# A nanobody against a sulphohydrolase C-terminal domain-containing protein

Target sequence: MGYSMVSRDYRYTEWIGFDTTNFRRNWTNVYARELYNLNSDPREDSNVANSPKYKDLVIALSSRLRELVEN

Starting nanobody (VHH): QVQLQESGGGLVAAGGSLRLSCAASGNIDSIQLVGWYRQAPGKERELVASIRKNGNTYYADSVKGRFTISRDNAKNTVYLAMASLKPEDTAVYYCAASLFILIGFPQRRPYFYDYWGQGTQVTVSS

In silico complex, binder last:
């Protein structure tokens, strides 16, 4: 399952597992992250989610995304 | 930084109409979503309507068909046109803005909005 949020500057997507027994999202099972800088890369050609430059931003966006989806 | 200022509240008889305005200033290009909330005394804030940067709208069931949200980009202002007002619409109305859109999900909880106005009182007399 993939969940996306968009701001002016970024599109962030997290691909997570699903717990079919409890019918719940499994945020501890992340198999892909996508982060696009919409200003420097408007065509979204370069996924920077694993770049060290963006490490702290990914952590913050991941936390915010989980909160937006589960609340 | 974004600043929001509501106006247009007041006293109106049941069945009447009002139009609320939410003027935005500061870094307005960062705003993705504007919502109108209301809070009656002793109750929690509830989302009444919202409008995305792309123009898509949401309405709570309690106001659907009576309220209309719209945006004037030239004035950086979001409007809430309220018609067929009822005494139960009496509340302080708040404008709120979010810097994010969650794709495919409604953003209804106040926690998701980054900026808030001071509120404008709407009172509907029977």

The target is an N-sulphoglucosamine sulphohydrolase C-terminal domain-containing protein from Protostomia, possibly just one domain of it. The site comprises a strand (Y3 to V6), the following loop (S7 and R8), a helix face (L61 to E70) and the last residue, N71. The nanobody, numbered sequentially along its chain, meets the strand and helix through CDR3, while CDR1 lies by the loop.

Every structure here is computed, and every binding outcome is inferred from those structures without measurement. Each mutant is built from, and compared with, the best design so far, called the incumbent.

## CDR3 against the strand and helix

Consider R109F, which is predicted to worsen binding. The binder's R109 lies against target N71, and a phenyl ring there removes both a charge and the ability to donate hydrogen bonds. That may suit a polar neighbor poorly, although the mutant has no reliable pose to confirm it.

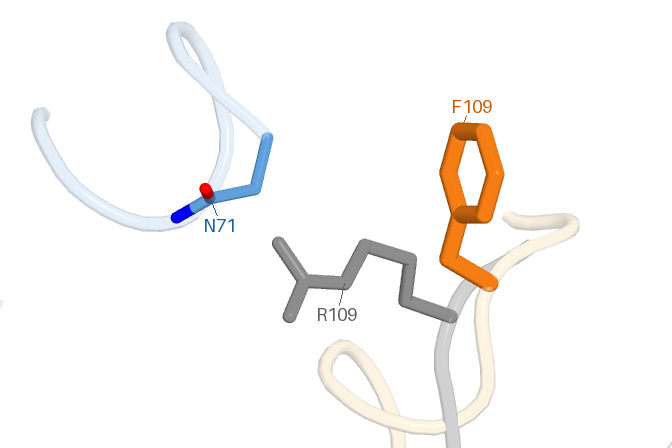
R109F beside target N71, with the old side chain in gray, the new one in orange and the target in blue. Each close-up shows one of several predicted models, with close polar atoms joined by dashes; only those that persist from model to model count as bonds in the text.

With L102Y, the binder is expected to bind far less tightly. The leucine rests on L68 and V69 of the target helix, a nonpolar contact that the longer, rigid tyrosine may be unable to reproduce. The mutant cannot be placed with confidence.

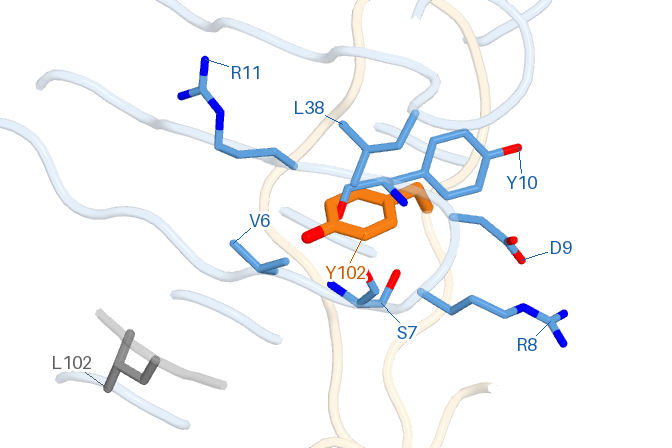
L102Y laid onto the earlier pose, with target residues V6 to R11 and L38.

The I103P mutant is predicted to bind far less avidly than the incumbent. I103 forms a main-chain hydrogen bond with target S4 and lies against S4 and V6. Proline lacks an amide hydrogen and restricts the backbone, so it plausibly disrupts this pairing. No dependable pose emerges.

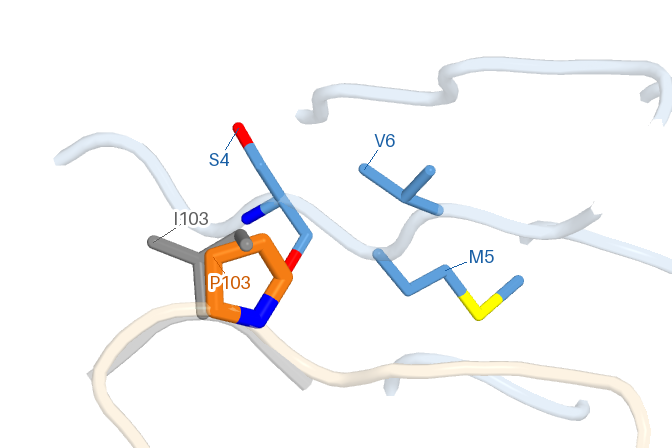
I103P laid onto the earlier pose, with target S4, M5 and V6.

For L102R, predicted binding deteriorates sharply, and the binder's position is left uncertain. Arginine brings a long, charged side chain to the spot where leucine meets target L68 and V69, which probably offer it no polar compensation.

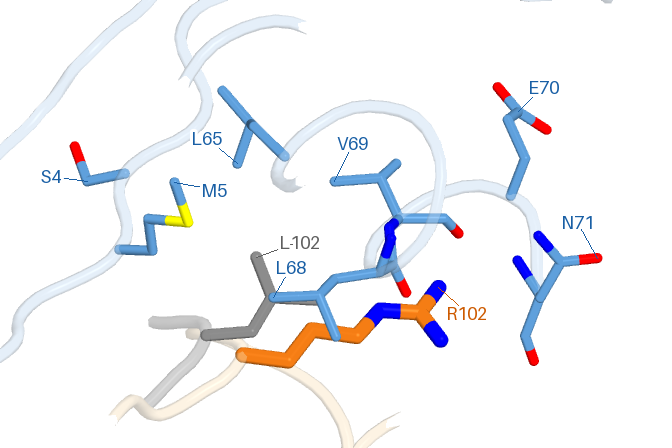
L102R laid onto the earlier pose, with target residues including M5, L65, L68 and V69.

When I103M is modeled, the complex is about as stable as before. Methionine preserves the backbone bond to target S4 and the packing on S4 and V6. Set beside the proline result, this suggests that the main chain matters more here than the exact side-chain shape.

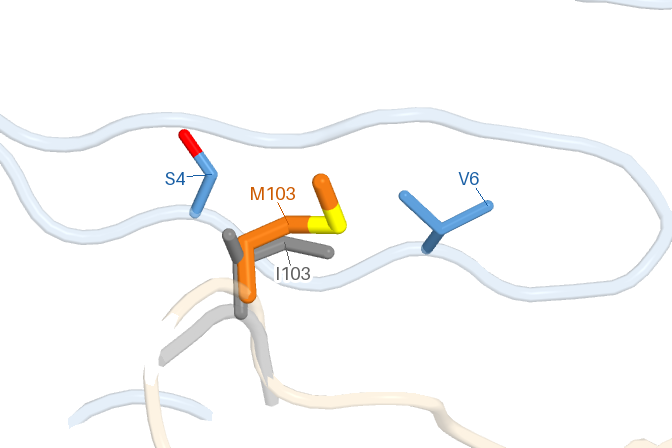
I103M beside target S4 and V6.

Together, I101L and F112Q are predicted to favor complex formation. L101 keeps the main-chain bond to target V6 and adds packing on it, although binder I103 loses its own contact with V6. Position 112 exchanges packing on target L68 for a backbone hydrogen bond to R64, and binder F100 now also reaches R64. Neither substitution can be credited alone, and both pass into the new incumbent.

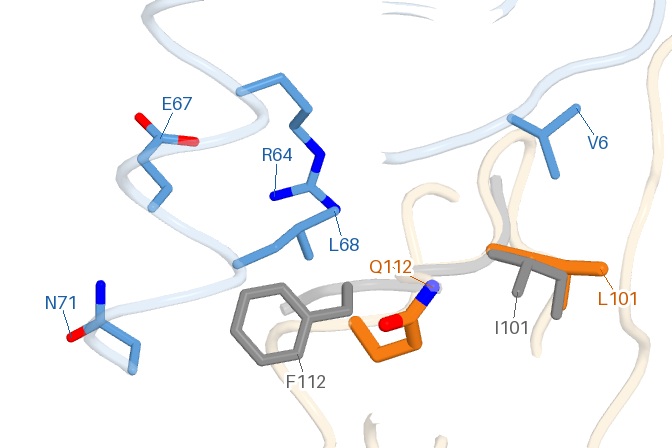
I101L and F112Q with target V6, R64, E67, L68 and N71.

## The R8 loop and the helix face

Consider S30W with R109L, a pair predicted to worsen binding greatly. S30, in CDR1, only grazes target R8, whereas R109 now hydrogen-bonds to the backbone of target L68 and N71. Leucine cannot supply those side-chain bonds, consistent with the R109F result. The bulky tryptophan could also be responsible, and there is no trustworthy pose to help distinguish the two.

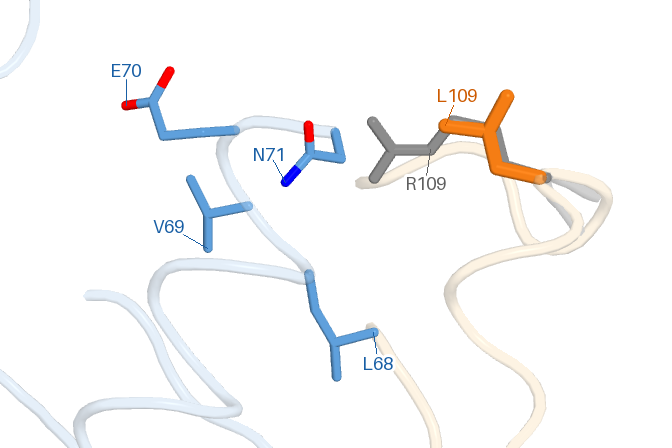
R109L laid onto the earlier pose, with target L68 to N71.

With S30Q and L99H, the binder is expected to bind less tightly. Like the residues they replace, Q30 only brushes target R8, and H99 only brushes V6, S7 and R8. Elsewhere, binder N27 loses its hydrogen bond to R8 while R109 gains one to the backbone of target V69. These shifts do not clearly explain the decline.

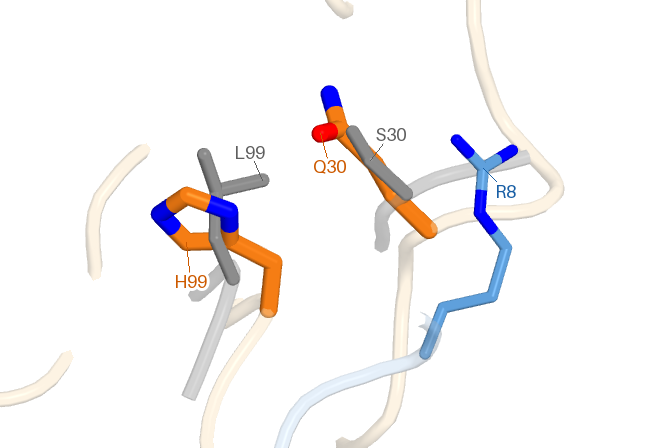
S30Q and L99H near target R8.

The mutant carrying F105I and D114I is predicted to bind less avidly than the incumbent. I105 keeps the contact with target Y3 and adds V69, but I114 gives up the aspartate's salt bridge to target R64 and finds no steady partner. Nearby packing also shifts, with binder F100 moving from target L61 to L68 and L101 leaving V6. The lost charge pair is a plausible cause, though it is not tested separately.

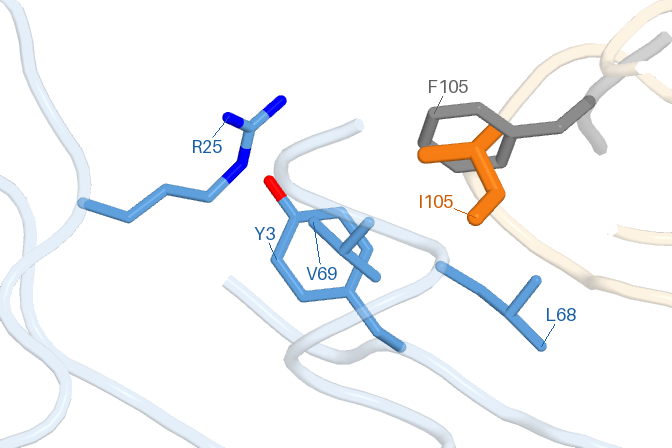
F105I with target Y3, R25, L68 and V69.

For L102K, predicted binding falls steeply, and no convincing pose remains. Lysine is flexible, but it still brings a charge toward target L68 and V69. Taken with tyrosine and arginine, it suggests that this patch prefers a compact, nonpolar side chain.

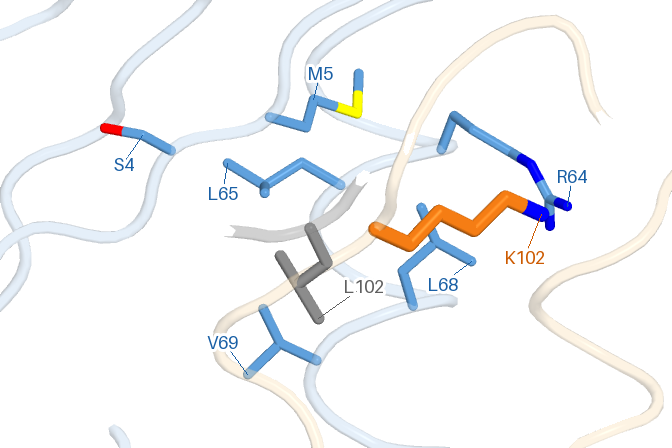
L102K laid onto the earlier pose, with target residues including M5, L65, L68 and V69.

When N27D is modeled, the stability of the complex is essentially unaffected. A hydrogen bond from CDR1 to target R8 becomes a salt bridge. The added attraction may be offset by the cost of stripping water from the charges, and the incumbent keeps N27.

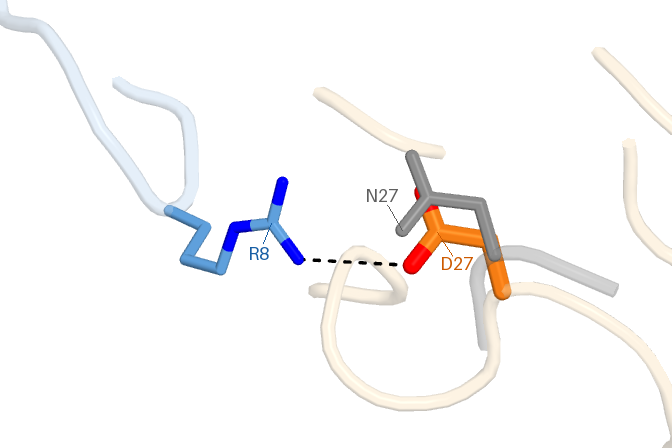
N27D beside target R8.

## The strand edge and the rim of the site

L101Q is expected to leave complex formation much as it is. Glutamine retains both the main-chain bond and the packing with target V6, amid some reshuffling of contacts along the helix. The backbone pairing apparently tolerates a polar side chain here, but with no predicted gain, L101 stays.

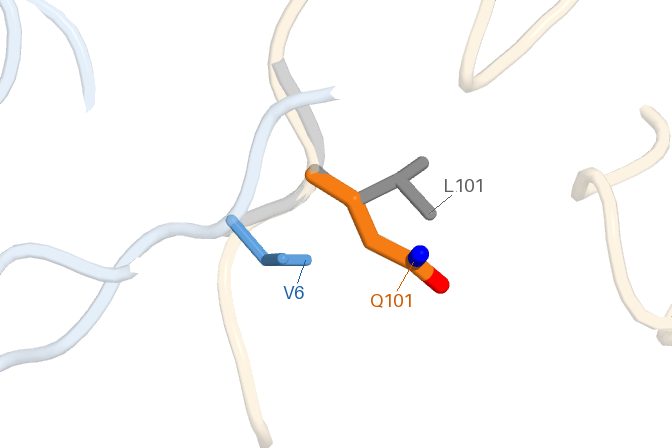
L101Q beside target V6.

Consider Y111F, which is predicted to make little difference to binding. Removing the hydroxyl costs a hydrogen bond to target E67 and the contact with N71, while packing on E67 and a backbone bond to R64 persist. The lost interactions seem to contribute little, and the substitution is not adopted.

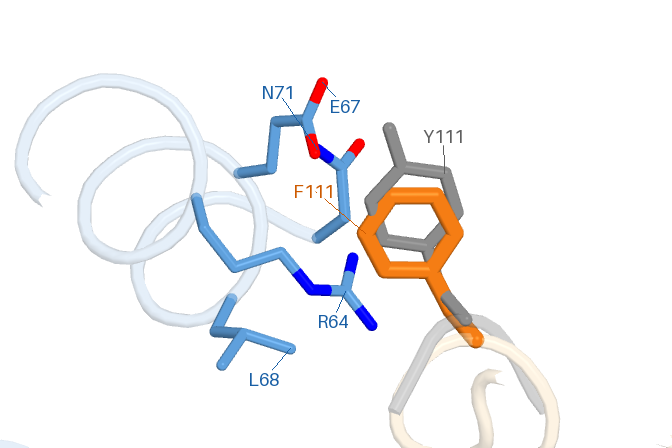
Y111F with target R64, E67, L68 and N71.

With F105Q, the binder is expected to bind more tightly. Glutamine lies against target Y3 as phenylalanine did, so an aromatic ring is not needed for that contact. Along the helix, binder F100 and Q112 gain packing on L68, and Q112 bonds to its backbone, while Y111 and Q112 lose their backbone bonds to R64 and L102 leaves V69. The benefit may come from this resettling or from a polar group being better suited to the rim. This mutant becomes the incumbent.

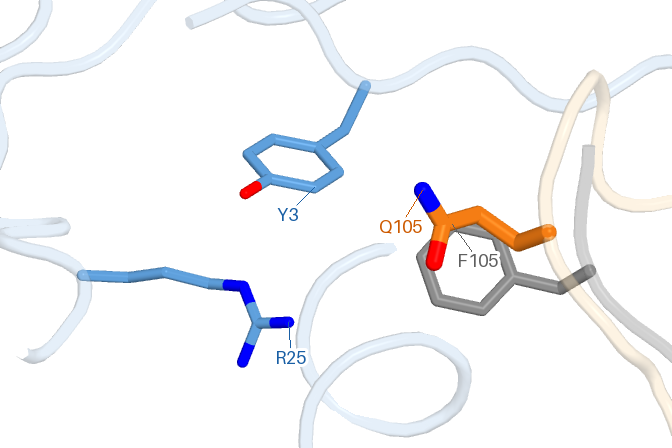
F105Q with target Y3 and R25.

The Y111H mutant is predicted to bind more avidly than the incumbent. Tyrosine at this stage rests on target E67 and N71 without hydrogen bonding. Histidine leaves E67, stays against N71 and adds a hydrogen bond to its backbone. The smaller, polar ring may be better placed to reach the end of the chain, and H111 is carried forward.

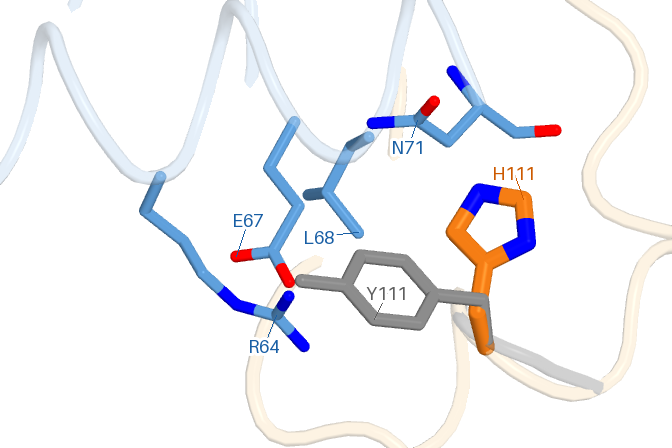
Y111H with target R64, E67, L68 and N71.

For I103L, predicted binding persists about unchanged. Leucine maintains the main-chain bond and the packing with target S4, again suggesting latitude among nonpolar side chains that leave the backbone free to pair. I103 is retained.

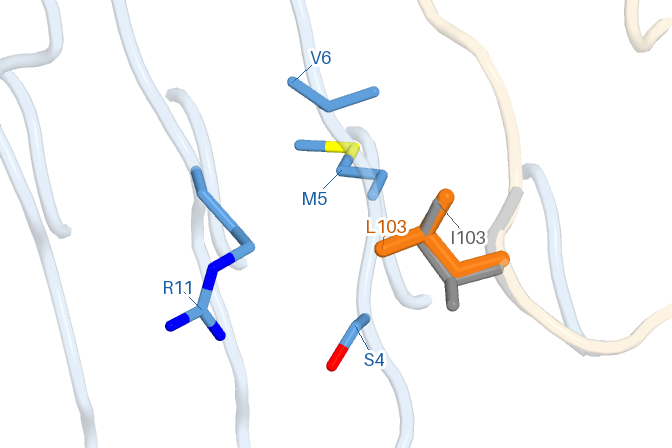
I103L with target S4, M5, V6 and R11.

When L33I is modeled, the complex is neither appreciably stabilized nor weakened. Neither residue at this CDR1 position makes steady contact with the target. Binder S30 picks up a hydrogen bond to target R8 with no evident benefit, and the incumbent stands.

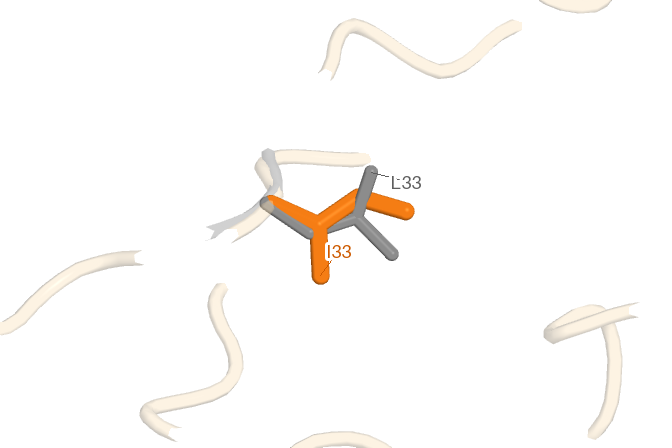
L33I, with no target residue close enough to be drawn.

## The assembled interface

The best design carries I101L, F105Q, Y111H and F112Q. It is predicted to bind far better than the starting nanobody, and its interface is modeled with confidence.

Final sequence: QVQLQESGGGLVAAGGSLRLSCAASGNIDSIQLVGWYRQAPGKERELVASIRKNGNTYYADSVKGRFTISRDNAKNTVYLAMASLKPEDTAVYYCAASLFLLIGQPQRRPHQYDYWGQGTQVTVSS

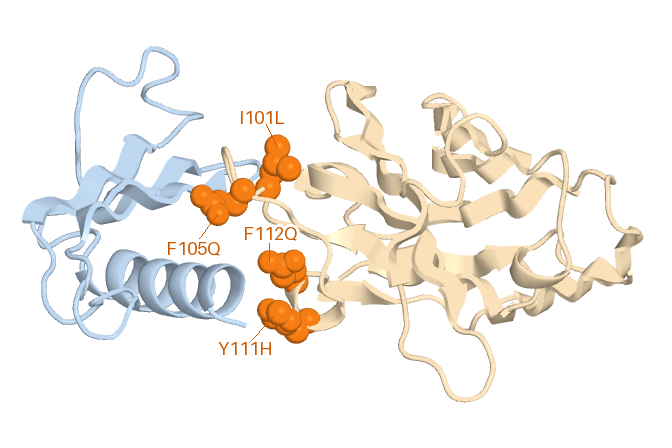
The final complex, with the target in pale blue, the binder in pale orange and the substituted side chains as orange spheres.

The predictions favor a CDR3 whose backbone pairs with the target strand, position 101 with V6 and position 103 with S4. Leucine and glutamine serve equally at 101, as do isoleucine, methionine and leucine at 103, where proline is to be avoided. Position 102 is more demanding: leucine against target L68 is strongly preferred to tyrosine, arginine or lysine. Binder F100, though never varied, spans target M5, S7, L61, R64 and L68.

Around this core, the models favor polar side chains: glutamine at 105 against target Y3, histidine at 111 against N71, and arginine at 109, bonded to the backbone of L68, V69 and N71. Q112 on target L68 and the salt bridge from D114 to target R64 fit this pattern, though neither is tested alone. In CDR1, either asparagine or aspartate at 27 suits target R8. Mutants with hydrophobic replacements at 109 or 114, or larger residues at 30, are all predicted to bind less well, although only R109F shows this as a single substitution.